# Mutations in a minibinder against an MFT-like protein

Target, an MFT-like protein from Mesangiospermae: MAASVDPLVVGRVIGEVLDMFVPSVNMSVYYGPKHVTNGCDIKPSMAVNPPKITLTGHTDELYTLIMIDPDAPSPSEPSMREWIHWMVLDIPGGTNPTRGKEILPYMGPRPPVGIHRYILVLFQQKASLGMVEQPPTRANFNTRFFAGHFNLGLPVATIYFNSQKEPANRRR

Starting design, an 83-residue minibinder: MLSFAEKVKKLEEYFKEIFGDPEAYKKFKKISKEVIELAEKYGINVKLAFLILYEAITPLLAEAEDEGKTEKFFKFFREIANA

Predicted structure:
């Protein structure tokens, strides 16, 4: 049991951002040809557009997907934790986010300083969430509070990747 | 004591000083003017207005190559926002 190390624990996603949970849904994430695995590196230029995501389950089940950055604007002083990059509700099981209701459009990674974690979190809904207002800002989003407020329980799947600023083409 | 608009002017001056990029500075001023107008039109409180400003300028800061200067700018931003 303690012989393996969970990459979500090693990456401090569990603990810093999310509570411990038992994965119960398979979520597949691709940026172009790149299969995203926990802790892998994804360049911002590869993640401009939303990733291809598929999830298991029955079409009677509804899911909420969010993408968050707990390291904004800098991992040494993450004063805007969490920055929410994407929010899609009412995704039918066995499908993908294009079948859901997008409350906050996808915003690709744009880390200004340091290496940031980008966490895709999936929750199973008990019913349609009804009206959910778009937050007035992406900064200081609170995933635990959101999940509690909408009675989403613990995550059913989580995948994270790391991203950092690429060399700029134009000189400064 | 200082209004949101006055605090934003201090941020604009520091941005110009630390990055030395006239094109980025023009973009910053355009964004900051829009945020000031939005905050006044809808009576947005100062704390929220700074978060909106931060979100709006993030693409400019992501283009900057010098992460040390960007970190100093964020430190000053926090100081002004909390003053």
């Amino acid at each position: 049991m303690a012989a393996s190390v969970d990459p979500l624990v090693v990456g401090r996603v569990i603990g810093e951002v999310l509570d411990m949970f038992v994965p119960s849904v398979n979520m597949s994430v691709y940026y172009g040809p790149k299969h995203v695995t926990n802790g892998c590196d994804i360049k911002p230029s590869m993640a401009v557009n939303p990733p291809k995501i598929t999830l298991t389950g029955h079409t009677d089940e509804l899911y909420t997907l969010i993408m968050i950055d707990p390291d904004a604007p800098s991992p040494s002083e993450p004063s805007m934790r969490e920055w929410i990059h994407w929010m899609v509700l009412d995704i039918p099981g066995g499908t993908n986010p294009t079948r859901g209701k997008e409350i906050l459009p996808y915003m690709g990674p744009r880390p200004p300083v340091g290496i940031h974690r980008y966490i895709l979190v999936l929750f199973q809904q008990k019913a349609s969430l009804g009206m959910v207002e778009q937050p007035p800002t992406r900064a200081n989003f609170n995933t635990r509070f959101f999940a509690g407020h909408f009675n989403l329980g613990l995550p059913v799947a989580t995948i994270y990747f790391n991203s950092q600023k690429e060399p700029a083409n134009r000189r400064r | 004591m200082l209004s949101f608009a006055e605090k934003v002017k201090k941020l604009e001056e520091y941005f110009k000083e630390i990055f030395g990029d006239p094109e980025a500075y023009k973009k910053f001023k355009k964004i900051s003017k829009e945020v000031i107008e939005l905050a006044e039109k809808y009576g947005i409180n100062v704390k929220l207005a700074f978060l909106i400003l931060y979100e709006a300028i993030t693409p400019l800061l992501a283009e900057a190559e010098d992460e040390g200067k960007t970190e100093k700018f964020f430190k000053f931003f926090r100081e002004i926002a909390n003053a």

The site consisted mostly of target loops, around the strand residue Trp83. Helix 3 of the binder lay against the target's Pro73, Met80, Trp83, Arg110 and the stretch from Pro136 to Arg138. The binder's next loop reached target Lys165, and helix 4 met the target's Pro73, Ser74, Ser76, Glu77, Pro112 and Val113.

All structures and binding effects reported here were computed, and none was measured at the bench. Every mutation was made in the binder, and each variant was built on and compared with the best design so far.

## Helix 3 and its surroundings

Leu51Thr/Ile52Thr was predicted to leave binding about the same. In helix 3, Leu51 had packed against target Met80 and Thr137, while Ile52 only grazed target Pro136. Threonine is smaller and more polar than either residue, but the variant could not be placed reliably on the target, so its contacts were unknown. The starting design was kept.

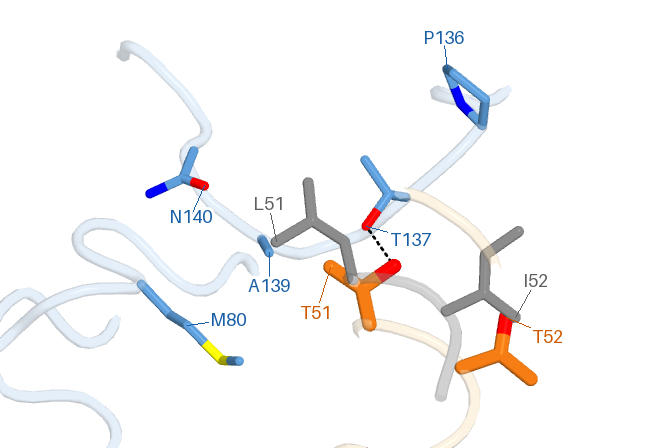
Leu51Thr/Ile52Thr near target Met80, Pro136 and Thr137, with old side chains in gray, new ones in orange and target residues in blue. The close-ups each come from a single predicted structure, whose polar contacts are dashed; the description keeps to bonds found in a majority of the models.

For Lys16Leu, the predicted effect was negative. Lys16 sat in helix 1 without any consistent target contact, and the leucine variant had no dependable binding position. Contacts did not explain the loss, although replacing a charge with a hydrophobic group may have affected the binder's own fold.

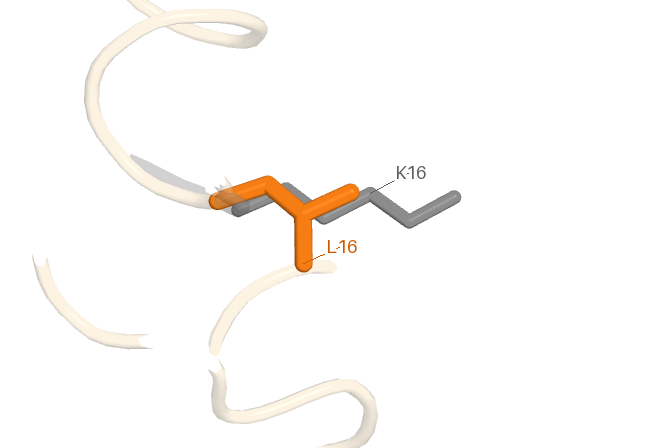
Lys16Leu, with no target residue close enough to be drawn.

Glu63Trp/Thr70Pro was expected to hurt binding. Glu63, at the end of helix 3, had only brushed target Arg170, and Thr70 in helix 4 had rested on target Val113. The new complex was uncertain. Proline lacks the backbone NH that helps hold a helix together, and tryptophan adds considerable bulk, so either could have been responsible.

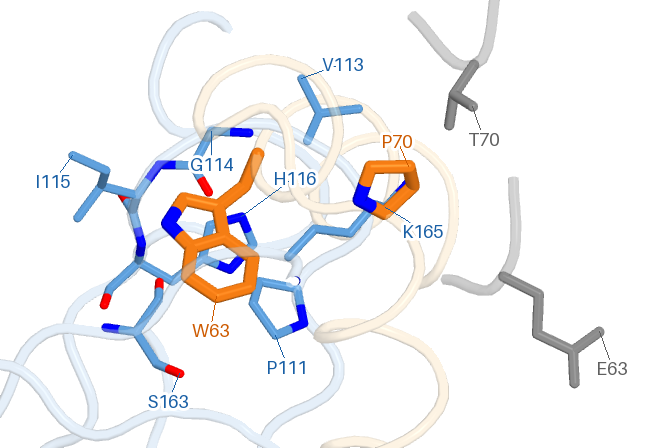
Glu63Trp/Thr70Pro laid onto the earlier design's pose, near target Val113, Gly114 and Lys165.

Ala62Glu was predicted to diminish binding. The methyl group of Ala62, late in helix 3, had packed against target Arg110. Glutamate can pair with arginine, but no trustworthy arrangement emerged for this variant. A complementary charge nearby was evidently not sufficient in this background.

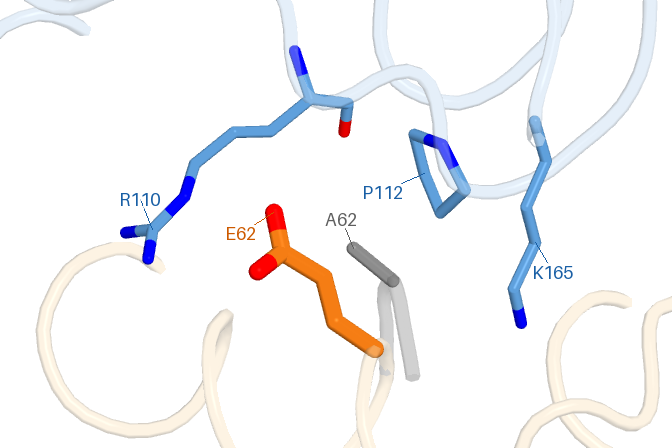
Ala62Glu beside target Arg110, Pro112 and Lys165.

The predicted effect of Leu48Phe/Leu51Gln was negative. The two helix 3 leucines had covered a patch of the target, with Leu48 on Pro136 and Leu51 on Met80 and Thr137. A rigid ring and a long polar side chain may have fitted that patch poorly, but the binding geometry was unresolved and the two effects could not be separated.

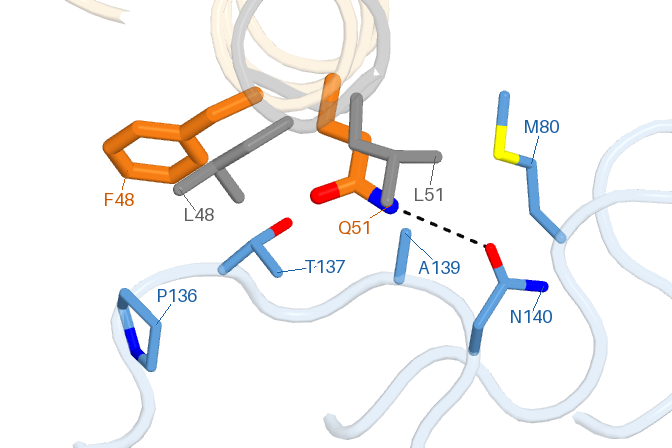
Leu48Phe/Leu51Gln near target Met80, Pro136 and Thr137.

## The junction of helices 3 and 4

Glu67Asp was expected to hurt binding. Near the start of helix 4, Glu67 had packed against target Val113 and formed a hydrogen bond to the backbone of target Gly114. The variant lacked a well-defined position on the target. Aspartate keeps the charge but is one methylene shorter, so it may have offered the valine too little nonpolar surface.

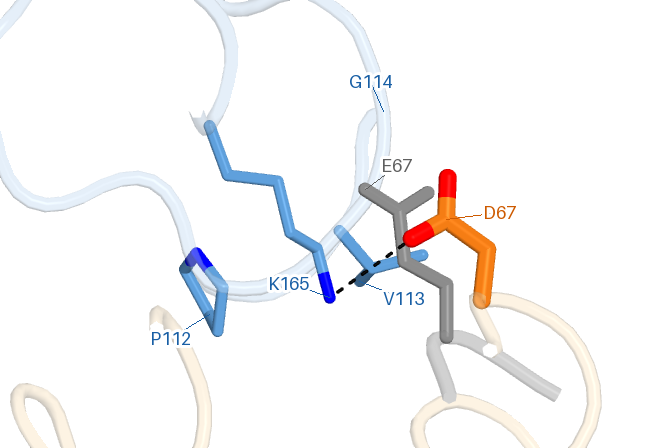
Glu67Asp near target Pro112, Val113 and Gly114.

With Ala62Gln, the predicted effect was negative, and the docking was again uncertain. Glutamine replaced the small group that had touched target Arg110 with a neutral side chain about the size of glutamate. Neither longer residue had helped as a single change to the starting design, which suggested that extra reach alone was not enough here.

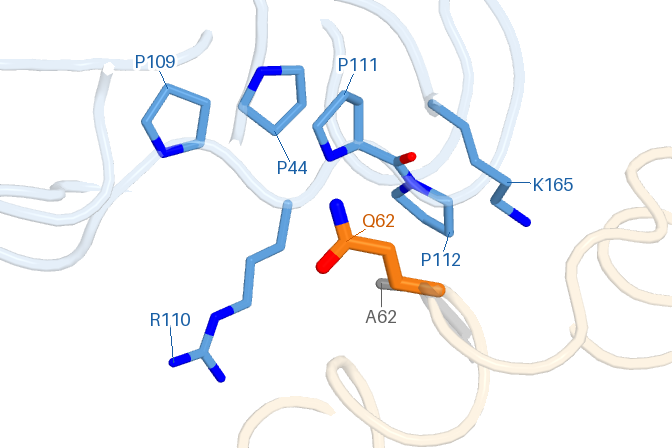
Ala62Gln laid onto the earlier design's pose, near target Arg110, Pro112 and Lys165.

Ala64Gln was predicted to diminish binding. Ala64, in the loop between the helices, had hydrogen-bonded to target Lys165 through its own backbone. Glutamine could in principle do the same, so that contact did not account for the result. The larger side chain may have disturbed the turn, but no reliable complex was available to show this. The starting design remained the best design so far.

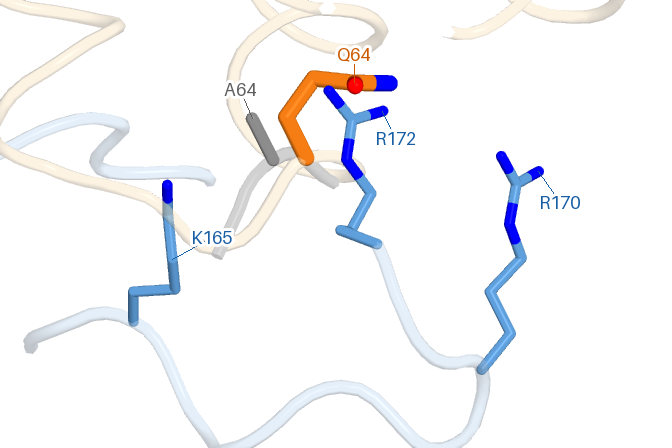
Ala64Gln laid onto the earlier design's pose, near target Lys165, Arg170 and Arg172.

## The binding face of helix 3

Tyr54Phe was predicted to boost binding greatly. Tyr54 had packed against the target's Pro73, Met80 and Trp83, and phenylalanine kept all of these partners. Binder Leu48 also gained a contact with target Thr137. The mutation removed only a hydroxyl group, which had shown no hydrogen bond to the target. Burying an unpaired polar group is costly, so this hydrophobic patch probably suited the plain ring better. The variant became the best design so far.

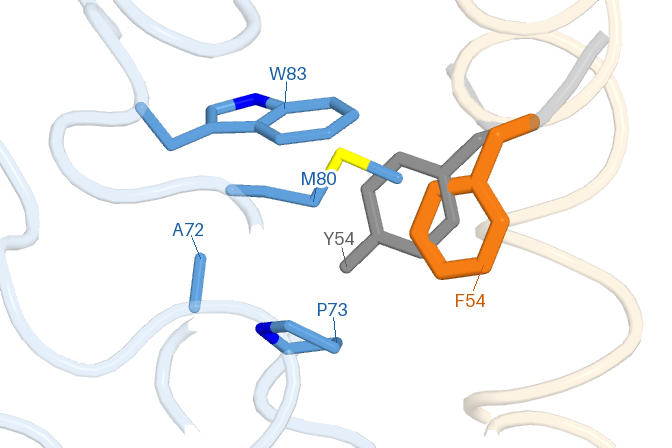
Tyr54Phe against target Pro73, Met80 and Trp83.

For Leu51Asn/Ala62Glu, the predicted effect was positive. Asn51 gave up leucine's contact with target Met80, stayed against Thr137, and added packing on Ala139 and a hydrogen bond to Asn140. Glu62 still packed on target Arg110, now with a salt bridge, and its backbone formed a hydrogen bond to target Lys165. Elsewhere, binder Thr58 met target Trp83, binder Phe77 met target Met80, and binder Arg78 met target Ser79. Binder Glu67 lost its hydrogen bond to target Gly114.

Ala62Glu alone had been unfavorable in the starting design, so its value may have depended on Phe54 or Asn51, or the asparagine may have supplied the gain. No variant separated these possibilities, and both mutations were carried forward.

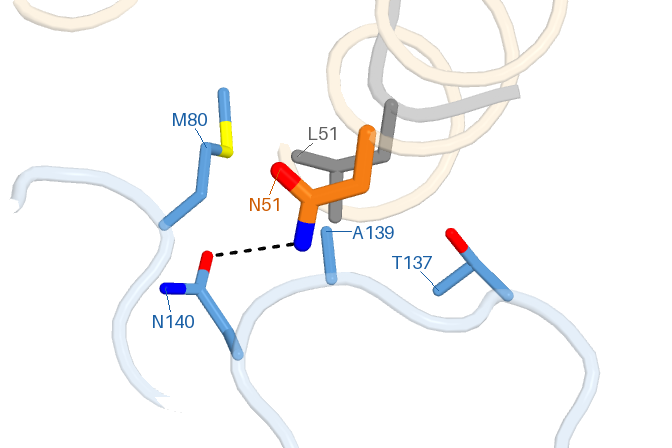
Leu51Asn near target Met80, Thr137, Ala139 and Asn140.

Phe54Leu/Glu55Asp was expected to hurt binding severely. Phe54 had occupied the target's hydrophobic patch. Its neighbor Glu55 had packed on target Trp83 and Arg138, hydrogen-bonded to Thr137 and the Arg138 backbone, and formed a salt bridge with Arg138. No credible binding position remained. Both replacements kept the general chemistry while reducing size, which suggested that shape or reach mattered at one or both positions.

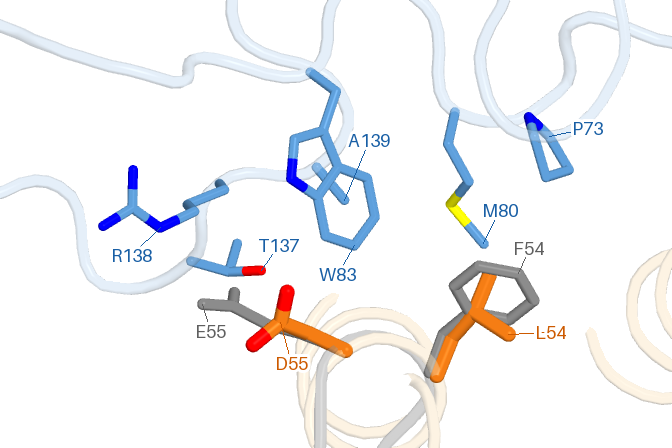
Phe54Leu/Glu55Asp laid onto the earlier design's pose, near target Pro73, Met80, Trp83 and Arg138.

Lys47His was predicted to diminish binding sharply. Lys47, early in helix 3, had shown no persistent target contact in this design, and the variant's placement was unreliable. Histidine is shorter and mostly uncharged at neutral pH, but the contacts offered no explanation for so large a loss. Lysine was retained.

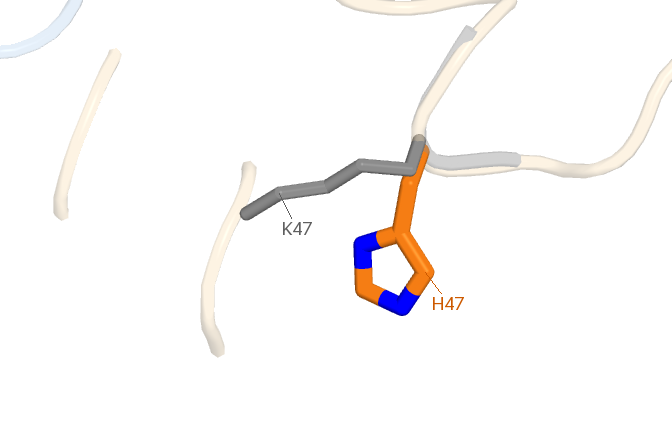
Lys47His laid onto the earlier design's pose, with no target residue close enough to be drawn.

## The start of helix 4

The predicted effect of Thr70Leu was strongly positive. Threonine had packed on target Val113, whereas leucine packed on target Pro112, and binder Glu71 picked up contact with Val113. Leucine likely suited this nonpolar loop because it is longer than threonine and has no hydroxyl to satisfy. It also favors a helical backbone more than either threonine or proline does. This variant became the best design so far.

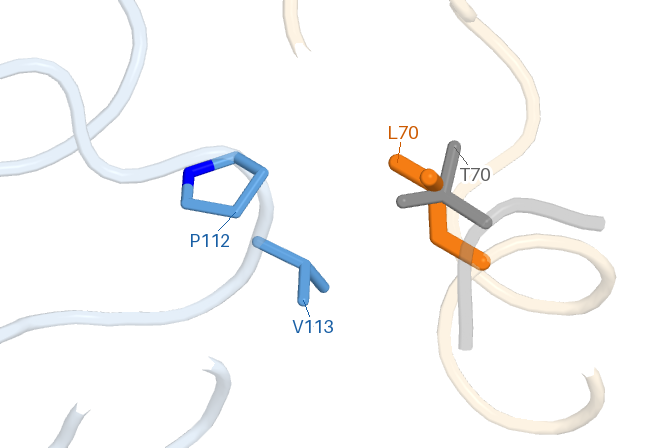
Thr70Leu beside target Pro112 and Val113.

Glu67Pro was expected to make little difference to binding. Proline packed on target Val113 as glutamate had, and binder Arg78 gained packing against target Glu77. Proline is often tolerated in the first turn of a helix. Together with the earlier aspartate result, this suggested that nonpolar contact mattered more than charge at position 67, although the backgrounds differed. The mutation was not kept.

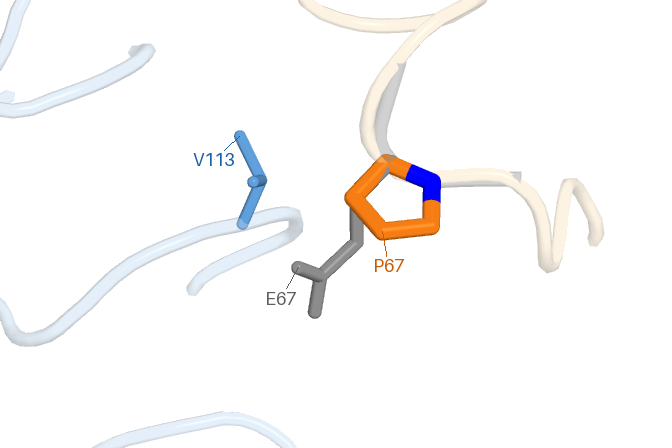
Glu67Pro beside target Val113.

## Around target Arg138

Glu55Asn was predicted to diminish binding drastically, and the variant had no dependable orientation on the target. Asparagine is shorter than glutamate and neutral. It could not form the salt bridge with target Arg138 and probably could not reach both hydrogen-bond partners, target Thr137 and the Arg138 backbone. As a single mutation, it showed that the prediction depended heavily on position 55.

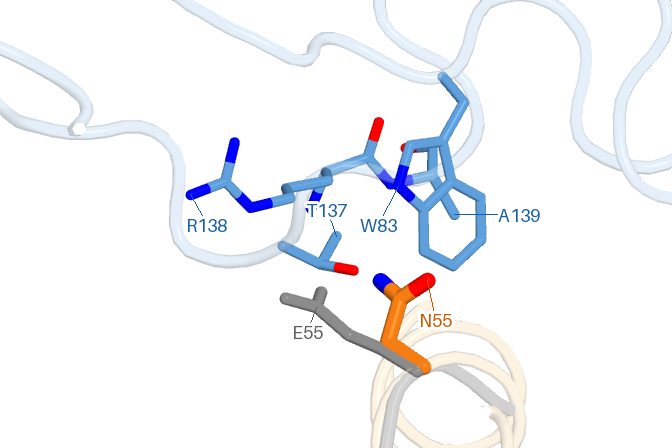
Glu55Asn laid onto the earlier design's pose, near target Trp83, Thr137 and Arg138.

For Ile52Phe/Glu55Trp, the predicted effect was strongly negative. Ile52 had made only glancing contact with target Pro136 and Thr137, while Glu55 had held the polar network around target Arg138. The new complex was poorly defined. Losing the carboxylate was a plausible cause, given the asparagine result, but crowding by the two aromatic rings may also have contributed.

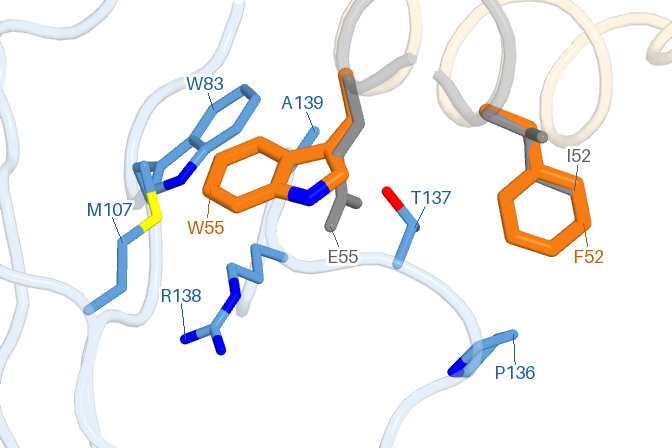
Ile52Phe/Glu55Trp laid onto the earlier design's pose, near target Trp83, Pro136, Thr137 and Arg138.

## The periphery

Phe76Lys was expected to leave binding essentially unchanged. Neither side chain at this helix 4 position touched the target consistently, which probably explained the tolerance of so different a residue. Binder Arg78 again gained packing on target Glu77, without evident benefit. The mutation was not carried forward.

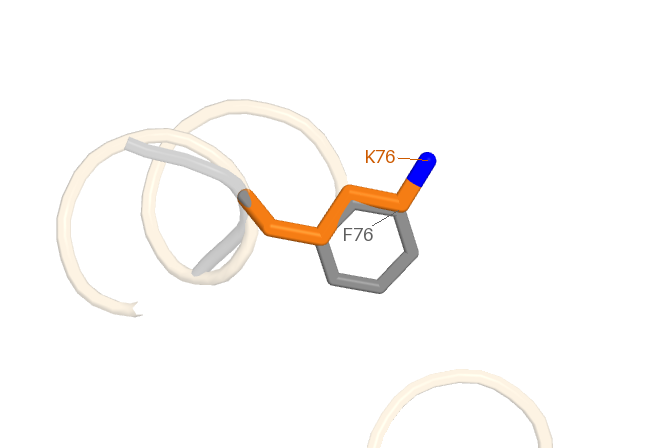
Phe76Lys, with no target residue close enough to be drawn.

Met1Gly/Lys33Glu had a roughly neutral predicted effect. The N-terminal residue and position 33 in helix 2 lacked lasting target contacts both before and after, so even a charge reversal seemed to matter little. The same contact between binder Arg78 and target Glu77 appeared, and the best design so far was retained.

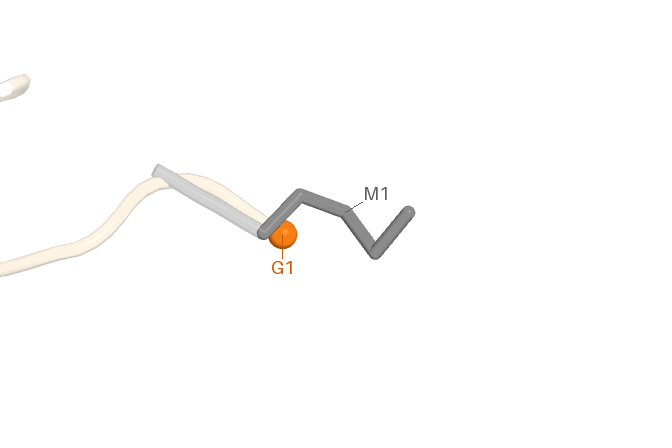
Met1Gly, with no target residue close enough to be drawn.

## The complete interface

The best design overall carried Leu51Asn/Tyr54Phe/Ala62Glu/Thr70Leu. It was predicted to bind far better than the starting design, and its interface was modelled with confidence.

Final design: MLSFAEKVKKLEEYFKEIFGDPEAYKKFKKISKEVIELAEKYGINVKLAFNILFEAITPLLEEAEDEGKLEKFFKFFREIANA

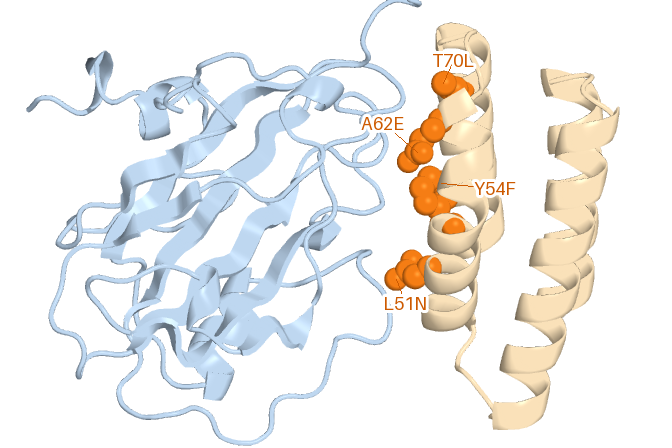
The whole final complex, with the target in pale blue, the binder in pale orange and the side chains that differ from the start as orange spheres.

The predictions favored a hydrophobic center flanked by well-placed polar groups. At binder position 54, they favored phenylalanine over tyrosine against target Pro73, Met80 and Trp83. At position 55, they favored glutamate, with the charge and length to engage target Thr137 and Arg138. At position 70, they favored leucine against target Pro112. Asn51, bonded to target Asn140, and Glu62, paired with target Arg110, were supported only together and in the presence of Phe54.

Helix 4 supplied further contacts that were never tested by mutation. Binder Phe74 and Phe77 covered target Pro73 and Met80 respectively, binder Glu71 hydrogen-bonded to target Ser74 and Ser76, and binder Arg78 formed a salt bridge with target Glu77. In helix 3, binder Lys47 hydrogen-bonded to target Asn140 in the final model, a possible clue to its sensitivity.

The predictions argued most strongly against replacing Glu55, restoring the hydroxyl at position 54, or placing histidine at position 47. They also disfavored aspartate at 67, glutamine at 62 or 64, and leucine at 16, each tested only in the starting design. Binder positions 1, 33 and 76 tolerated the changes tried, but the results at 16 and 47 indicated that a residue without a steady target contact should not be assumed free to change.